Target, the response regulator SaeR from Bacillota (possibly a single domain of it): MCIDQIQHKVTVDNQEISLTSREFDILHILAVNRGVVLSSETIFRKVWKEEYYQSNNTVMVHISRIRDKIEKHMNGQKLIQTVWGVGYKIEK

Starting design, a 92-residue minibinder: SLEGMRRAAREIFERVVGEPNEEAEQALQGVENNPEFIFYVKAVLSGEGTEDEIRNAYEASKAAYYEAAYLAGISRDRAKKAFAELIDILNN

Folding the sequences together gives this model.
């Protein structure tokens, strides 16, 4: 998987994956922090640059959308892992 | 009813997964108690709620269910079919 921050492009096996601006930003921050678990609050604050509120499902919904768009090109491999009760990560 | 839909959500999940691991079980309990899931079920049954509120509740409910499925290790395709079955029960 290749992530191009300048062109806001993601490629998997030479296929370009179309992500929204928010979806790309989430994927990018997780990829830059591979191996680190980022909480939904951390992801929301960095991507939306807004105050985080309780019961905010925004990050979870976007993670689900990213998974829909990317994992079909990954032959059942998981890209974004959920660490239940903590957050999300991409492994190195 | 809400309790009927909670039971349906669990029964469908367990049929697809078998015995969920502890994280998947906690995530499934999180679906049953998710305010957006509760709102969505009640909105469909009552016919109340704005189009935007119902759509947002649907998306949050779907993402939460998919999260539980993801933790259980089932394929995305199976998770989609399971959630579609649940929604079909609610609308019939």
């Amino acid at each position: 998987m290749c992530i191009d921050q300048i062109q806001h492009k993601v490629t998997v096996d030479n296929q370009e994956i179309s992500l929204t601006s928010r979806e790309f930003d989430i994927l990018h921050i997780l990829a830059v922090n591979r191996g680190v678990v980022l909480s939904s609050e951390t992801i929301f604050r960095k991507v939306w640059k807004e105050e985080y509120y309780q019961s905010n499902n925004t990050v979870m919904v976007h993670i689900s959308r990213i998974r829909d768009k990317i994992e079909k090109h990954m032959n059942g491999q998981k890209l974004i892992q959920t660490v239940w009760g903590v957050g999300y990560k991409i492994e190195k | 009813s809400l309790e009927g839909m909670r039971r349906a959500a669990r029964e469908i999940f367990e049929r697809v997964v078998g015995e969920p691991n502890e994280e998947a079980e906690q995530a499934l309990q999180g679906v049953e108690n998710n305010p957006e899931f509760i709102f969505y079920v009640k909105a469909v049954l009552s016919g109340e709620g704005t189009e935007d509120e119902i759509r947002n509740a649907y998306e949050a409910s779907k993402a939460a269910y998919y999260e539980a499925a993801y933790l259980a290790g089932i394929s995305r395709d199976r998770a989609k079919k399971a959630f579609a079955e649940l929604i079909d029960i609610l609308n019939n």

The site on SaeR has a helical part, bearing N57, M60, V61, S64, R65, R67, D68 and E71, and an adjoining stretch of strand and loop, bearing K78, I80, Q81, T82 and W84. The binder lays its helix 4 across both parts. Its helix 2 meets the target's W84, and R76 and K80 of its helix 5 form salt bridges with the target's D68. Nothing here is measured in the lab: the structures and the effects of mutations all come from computation.

Every mutation is in the binder. Each variant is made from, and compared with, the best design so far, which at first is the starting design.

## Variant 1: A64Q

A64Q is predicted to weaken binding greatly. The binder's A64, in helix 4, rests against the target's M60, and with glutamine there the complex can no longer be modelled with confidence. Alanine needs only enough room for a methyl group, so a longer, polar side chain probably crowds the methionine.

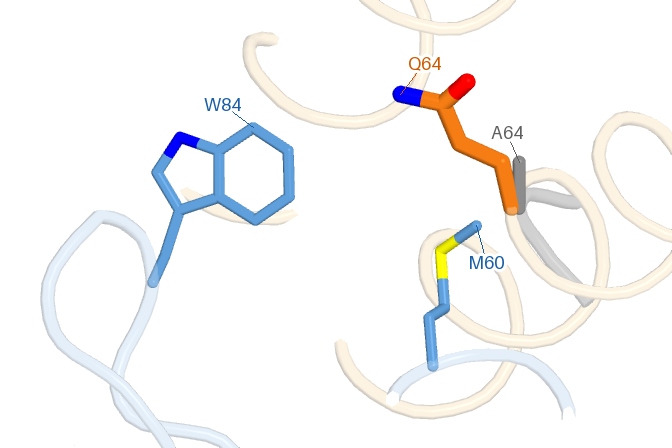
A64Q near the target's M60 and W84, with the old side chain in gray, the new one in orange and target residues in blue. The close-ups each come from a single predicted structure, whose polar contacts are dashed; the text counts only contacts that most of the models share.

## Variant 2: Y70K

Y70K ranks far worse. The binder's Y70, in helix 4, lies against the target's R67 and K78 and makes hydrogen bonds to E71 and the backbone of I80, plus a backbone hydrogen bond with K78. The lysine variant has no reliable placement. It likely suffers both from losing the ring and from bringing positive charge between two basic residues.

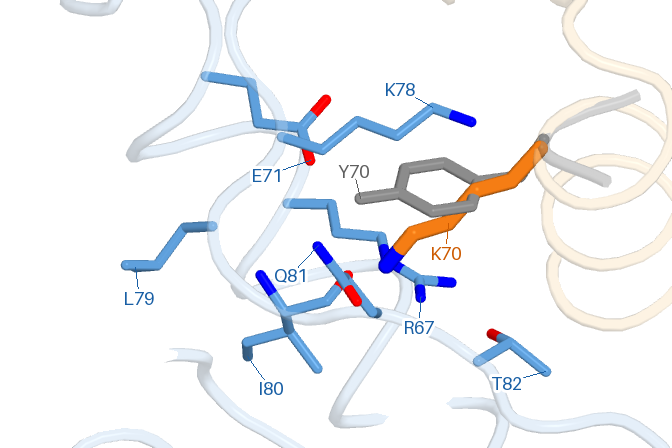
Y70K laid onto the earlier design's pose, among target residues including R67, E71, K78 and I80.

## Variant 3: Q26W and R76E

Together, Q26W and R76E rank far worse, and the binder's position becomes uncertain. Its Q26, in helix 2, touches and hydrogen-bonds to the target's W84, while its R76 hydrogen-bonds to the target's S64 and pairs with D68. Glutamate could repel D68, and tryptophan could crowd W84, but the two effects cannot be separated.

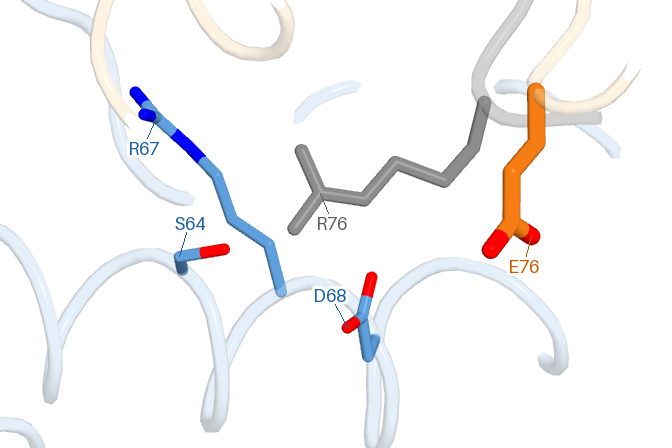
R76E beside the target's S64, R67 and D68.

## Variant 4: A60V

A60V is predicted to strengthen binding. Both alanine and valine at this helix 4 position touch the target's N57, so the binder gains no new partner. Valine's two extra carbons may simply fill the space more snugly. This variant becomes the best design so far.

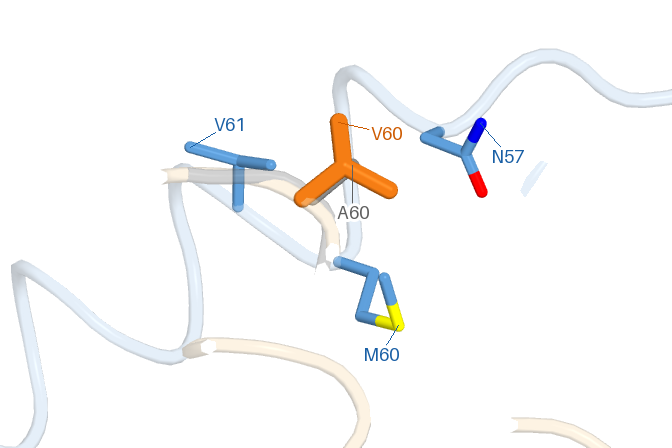
A60V beside the target's N57, M60 and V61.

## Variant 5: A69F

A69F ranks better and is carried forward with A60V. Neither the old nor the new side chain, also in helix 4, makes lasting contact with SaeR, so the contacts do not explain the gain. An effect on the binder's own packing is one possibility.

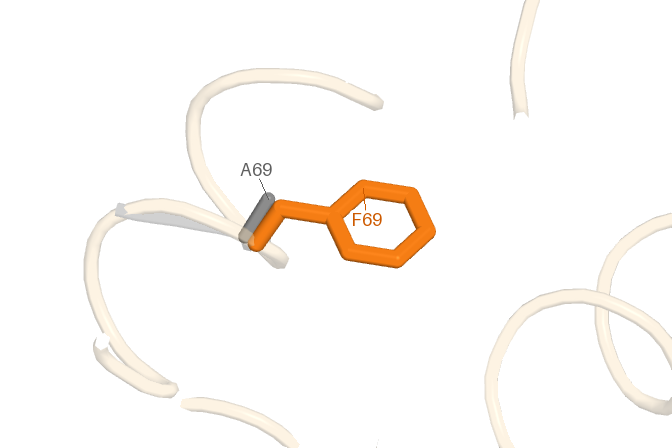
A69F, with no target residue close enough to be drawn.

## Variant 6: A64N

With A64N, predicted binding weakens. Asparagine keeps the contact that the binder's alanine makes with the target's M60, but offers a polar amide to a nonpolar partner. Taken with the glutamine result, this suggests that the position suits a small, nonpolar side chain.

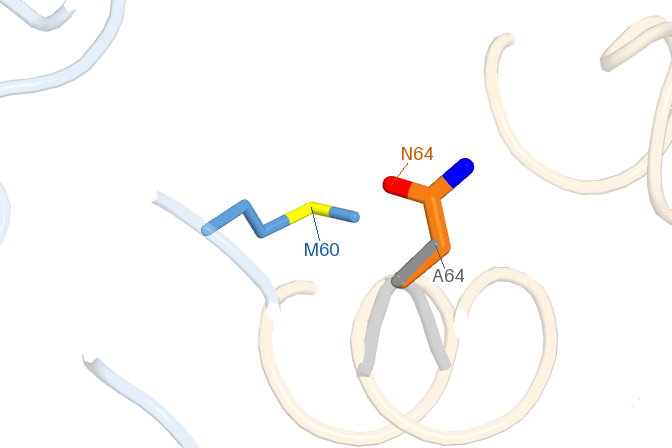
A64N against the target's M60.

## Variant 7: Q26L and A63V

The combination of Q26L and A63V ranks far worse. The binder's L26 still touches the target's W84 but cannot make glutamine's hydrogen bond. In helix 4, V63 keeps alanine's contacts with the target's M60 and V61 and also reaches S64. The binder's E59 gains the target's V61 and R65 as partners, and its E67 gains M60. Evidently a design can make more contacts without ranking higher.

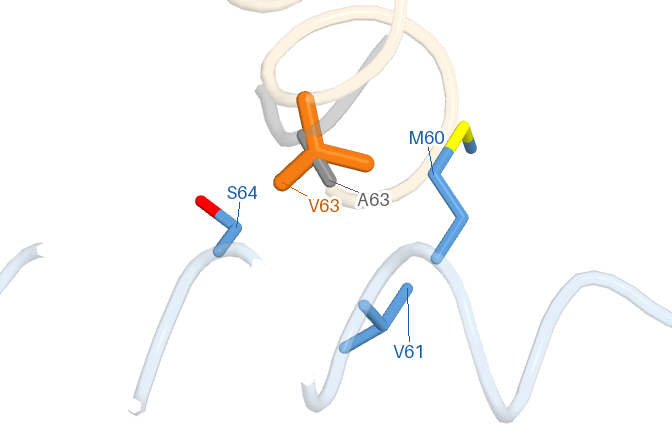
A63V beside the target's M60, V61 and S64.

## Variant 8: Q26D and L71A

Q26D with L71A is predicted to weaken binding sharply. The shorter D26 only grazes the target's W84, and A71, in helix 4, gives up leucine's contacts with T82 and W84. The binder's Y70 also loses its backbone hydrogen bond with the target's K78, although it now touches T82, and the binder's E67 touches M60. Both mutations uncover the tryptophan, a plausible shared cause.

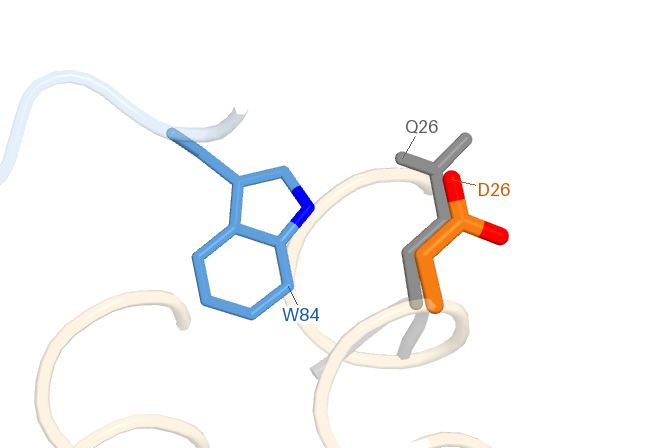
Q26D beside the target's W84.

## Variant 9: E67K

E67K ranks far worse. The binder's E67, in helix 4, forms a salt bridge with the target's R67 and both touches and hydrogen-bonds to T82. With lysine, no dependable complex emerges. Reversing the charge presumably turns attraction to the arginine into repulsion.

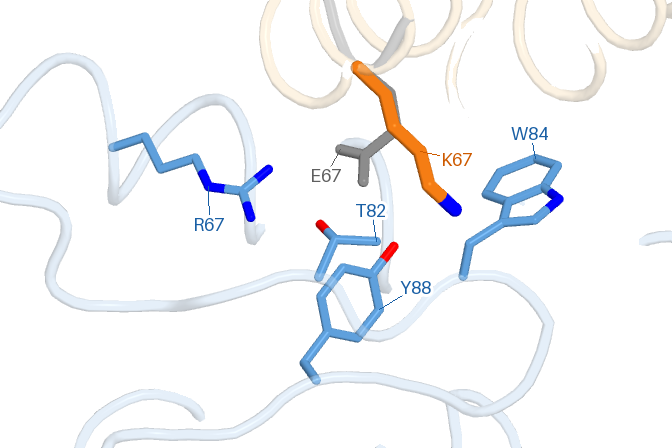
E67K laid onto the earlier design's pose, near the target's R67, T82, W84 and Y88.

## Variant 10: E67L and Y70D

Predicted binding falls steeply with E67L and Y70D, and the docking is again uncertain. Leucine can make neither the salt bridge to the target's R67 nor the hydrogen bond to T82. Aspartate suits the charge of the target's R67 and K78, but lacks tyrosine's reach and flat surface. Either loss could account for the result.

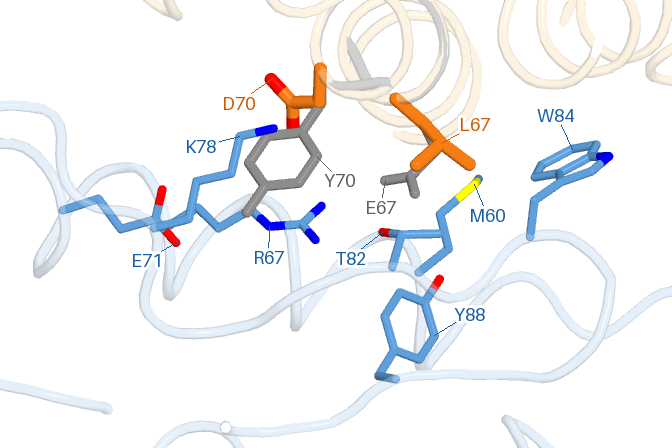
E67L and Y70D laid onto the earlier design's pose, near target residues including R67, K78 and T82.

## Variant 11: A27P

A27P ranks worse. Like the alanine it replaces in helix 2, proline touches the target's W84. However, the binder's E23 loses contact with that ring, and its Q26 loses the hydrogen bond. Proline has no backbone NH to donate within a helix, and may disturb the way these neighbours are presented.

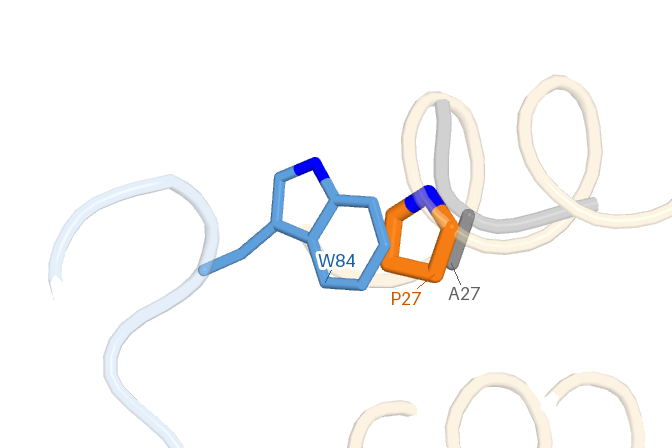
A27P against the target's W84.

## Variant 12: A27V

A27V, too, is predicted to weaken binding. The contact with the target's W84 persists and no others change, leaving no obvious cause. Valine and proline are both larger than alanine and less suited to a helix, so either tight space or helix stability could explain the two results.

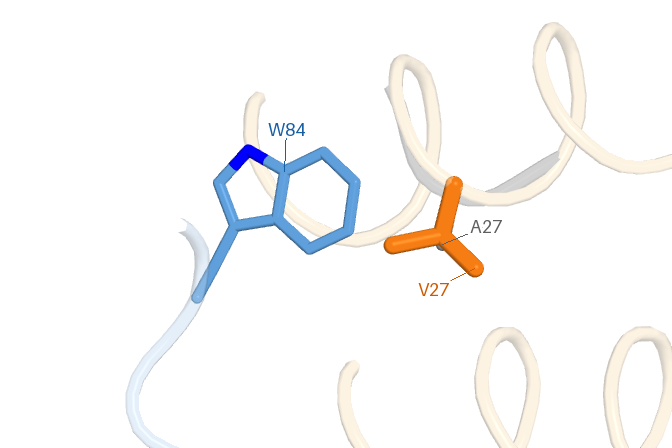
A27V against the target's W84.

## Variant 13: Q26I and V60T

Q26I paired with V60T ranks far worse. The binder's I26 touches the target's W84 without a hydrogen bond. Its T60 still meets N57, with a hydroxyl in place of one of valine's methyl groups, and its Y70 gains contacts with the target's Q81 and T82. The lost hydrogen bond, the added polarity or both may be responsible.

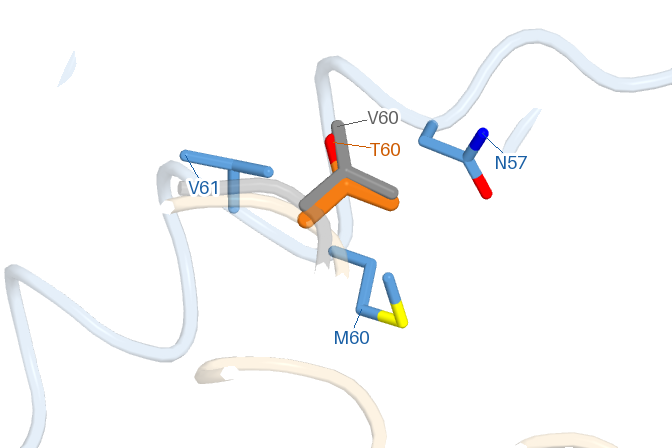
V60T beside the target's N57, M60 and V61.

## Variant 14: N34E and A64P

N34E and A64P together bring a large drop in predicted binding, with no trustworthy model of the complex. The binder's N34 lies in a loop and only brushes the target's N57, whereas its A64 meets M60 from within helix 4. A proline that distorts this helix is the likelier cause, though neither mutation is tested alone.

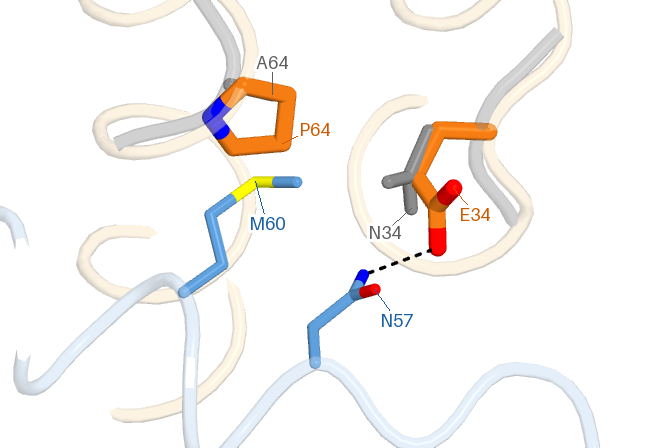
N34E and A64P near the target's N57 and M60.

## Variant 15: A63V

On its own, A63V ranks worse. Valine again adds the target's S64 to its contacts with M60 and V61, and the binder's E59 and E67 gain the same partners as in variant 7. Meanwhile the binder's A64 loses contact with the target's M60, suggesting that the extra bulk shifts helix 4. The drop is smaller than in variant 7, which implies that Q26L carries a cost of its own there.

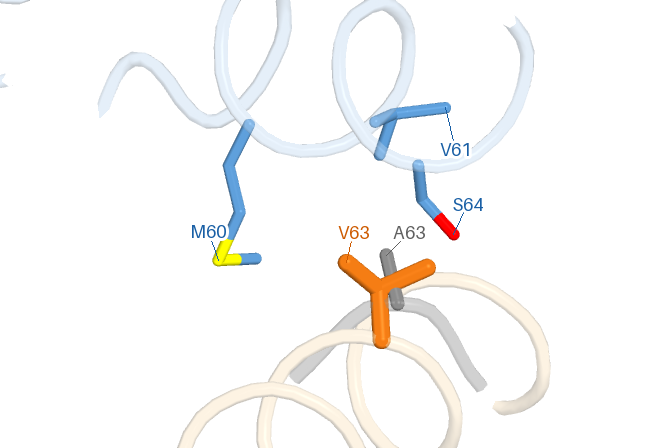
A63V among the target's M60, V61 and S64.

## Variant 16: E59D

E59D leaves predicted binding essentially unchanged. The binder's E59, in helix 4, makes only glancing contact with the target's V61 and R65, while aspartate forms a salt bridge with R65. Such a pair may add little at the edge of an interface, where water competes for both charges. The mutation is not kept.

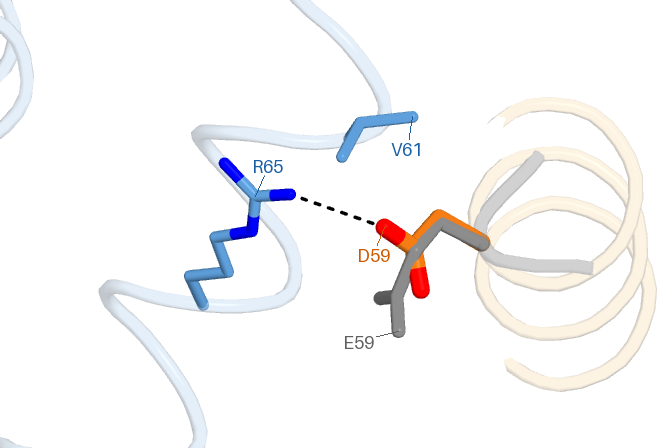
E59D near the target's V61 and R65.

## Variant 17: Y70R

Y70R ranks far worse. The binder's tyrosine lies against the target's R67 and K78, and replacing it with arginine leaves the complex without a well-defined arrangement. As with lysine, a positive side chain in place of the ring seems a poor match for these basic neighbours.

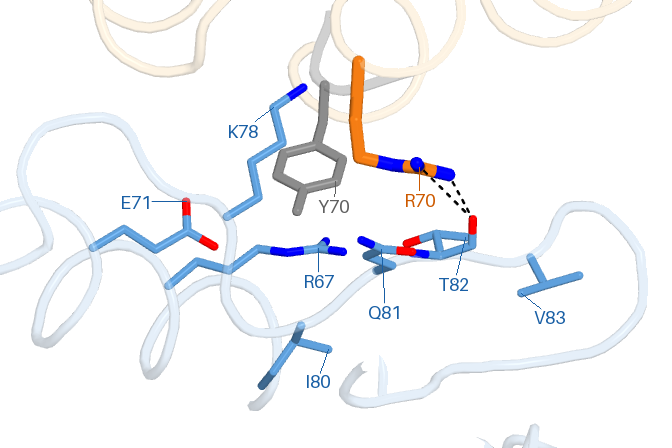
Y70R laid onto the earlier design's pose, among target residues including R67, E71, K78 and I80.

## Variant 18: Y70W and G73D

Y70W with G73D is predicted to strengthen binding, and both are kept. The binder's W70 retains the contacts with the target's R67 and K78 and the backbone hydrogen bond with K78. It gives up the hydrogen bond to I80 but spreads onto Q81 and T82. In the loop after helix 4, where glycine has no regular partner, D73 forms a salt bridge with the target's K78. A broad ring and a nearby acid both suit a basic patch, so the gain could come from either or both.

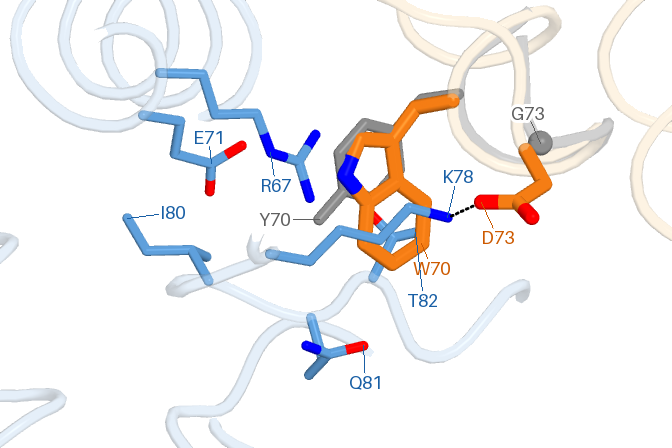
Y70W and G73D beside target residues including R67, K78, Q81 and T82.

## The resulting design

Variant 18 is the best overall. It carries A60V, A69F, Y70W and G73D, ranks far better than the starting design, and has a confidently predicted interface.

Final sequence: SLEGMRRAAREIFERVVGEPNEEAEQALQGVENNPEFIFYVKAVLSGEGTEDEIRNAYEVSKAAYYEAFWLADISRDRAKKAFAELIDILNN

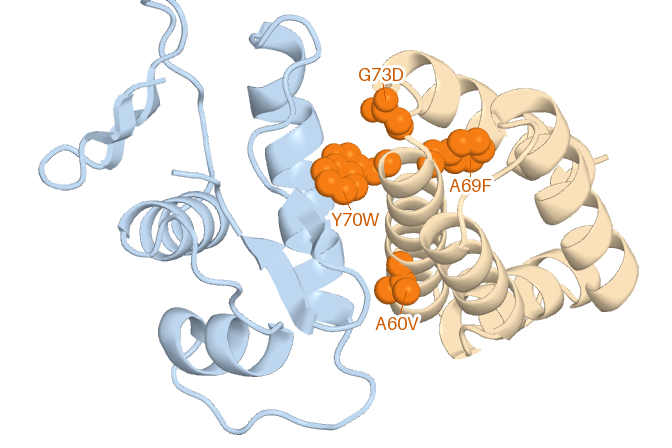
The whole final complex, with the target in pale blue, the binder in pale orange and the side chains that differ from the start as orange spheres.

## What SaeR wants from a binder

The predictions favor a closely seated helix 4, with alanines at binder positions 63 and 64 against the target's M60 and valine at position 60 against N57. Farther along, they favor glutamate at binder position 67, facing the target's R67 and T82, and an aromatic ring at position 70, against R67 and K78. Tryptophan there ranks best when accompanied by aspartate at position 73. Phenylalanine at position 69 also helps, without a steady contact to explain it.

Around the target's W84, the favored design keeps E23, a hydrogen-bonding Q26, a small A27 and a nonpolar L71, and it keeps R76 opposite the target's S64 and D68. The evidence is firmest for A27, since Q26, L71 and R76 change only alongside other residues, and E23 never changes.

The predictions argue against positive charge at binder positions 67 and 70, larger side chains at 27, 63 and 64, and proline in the contacting helices. They favor a snug fit and matched charges over simply adding contacts.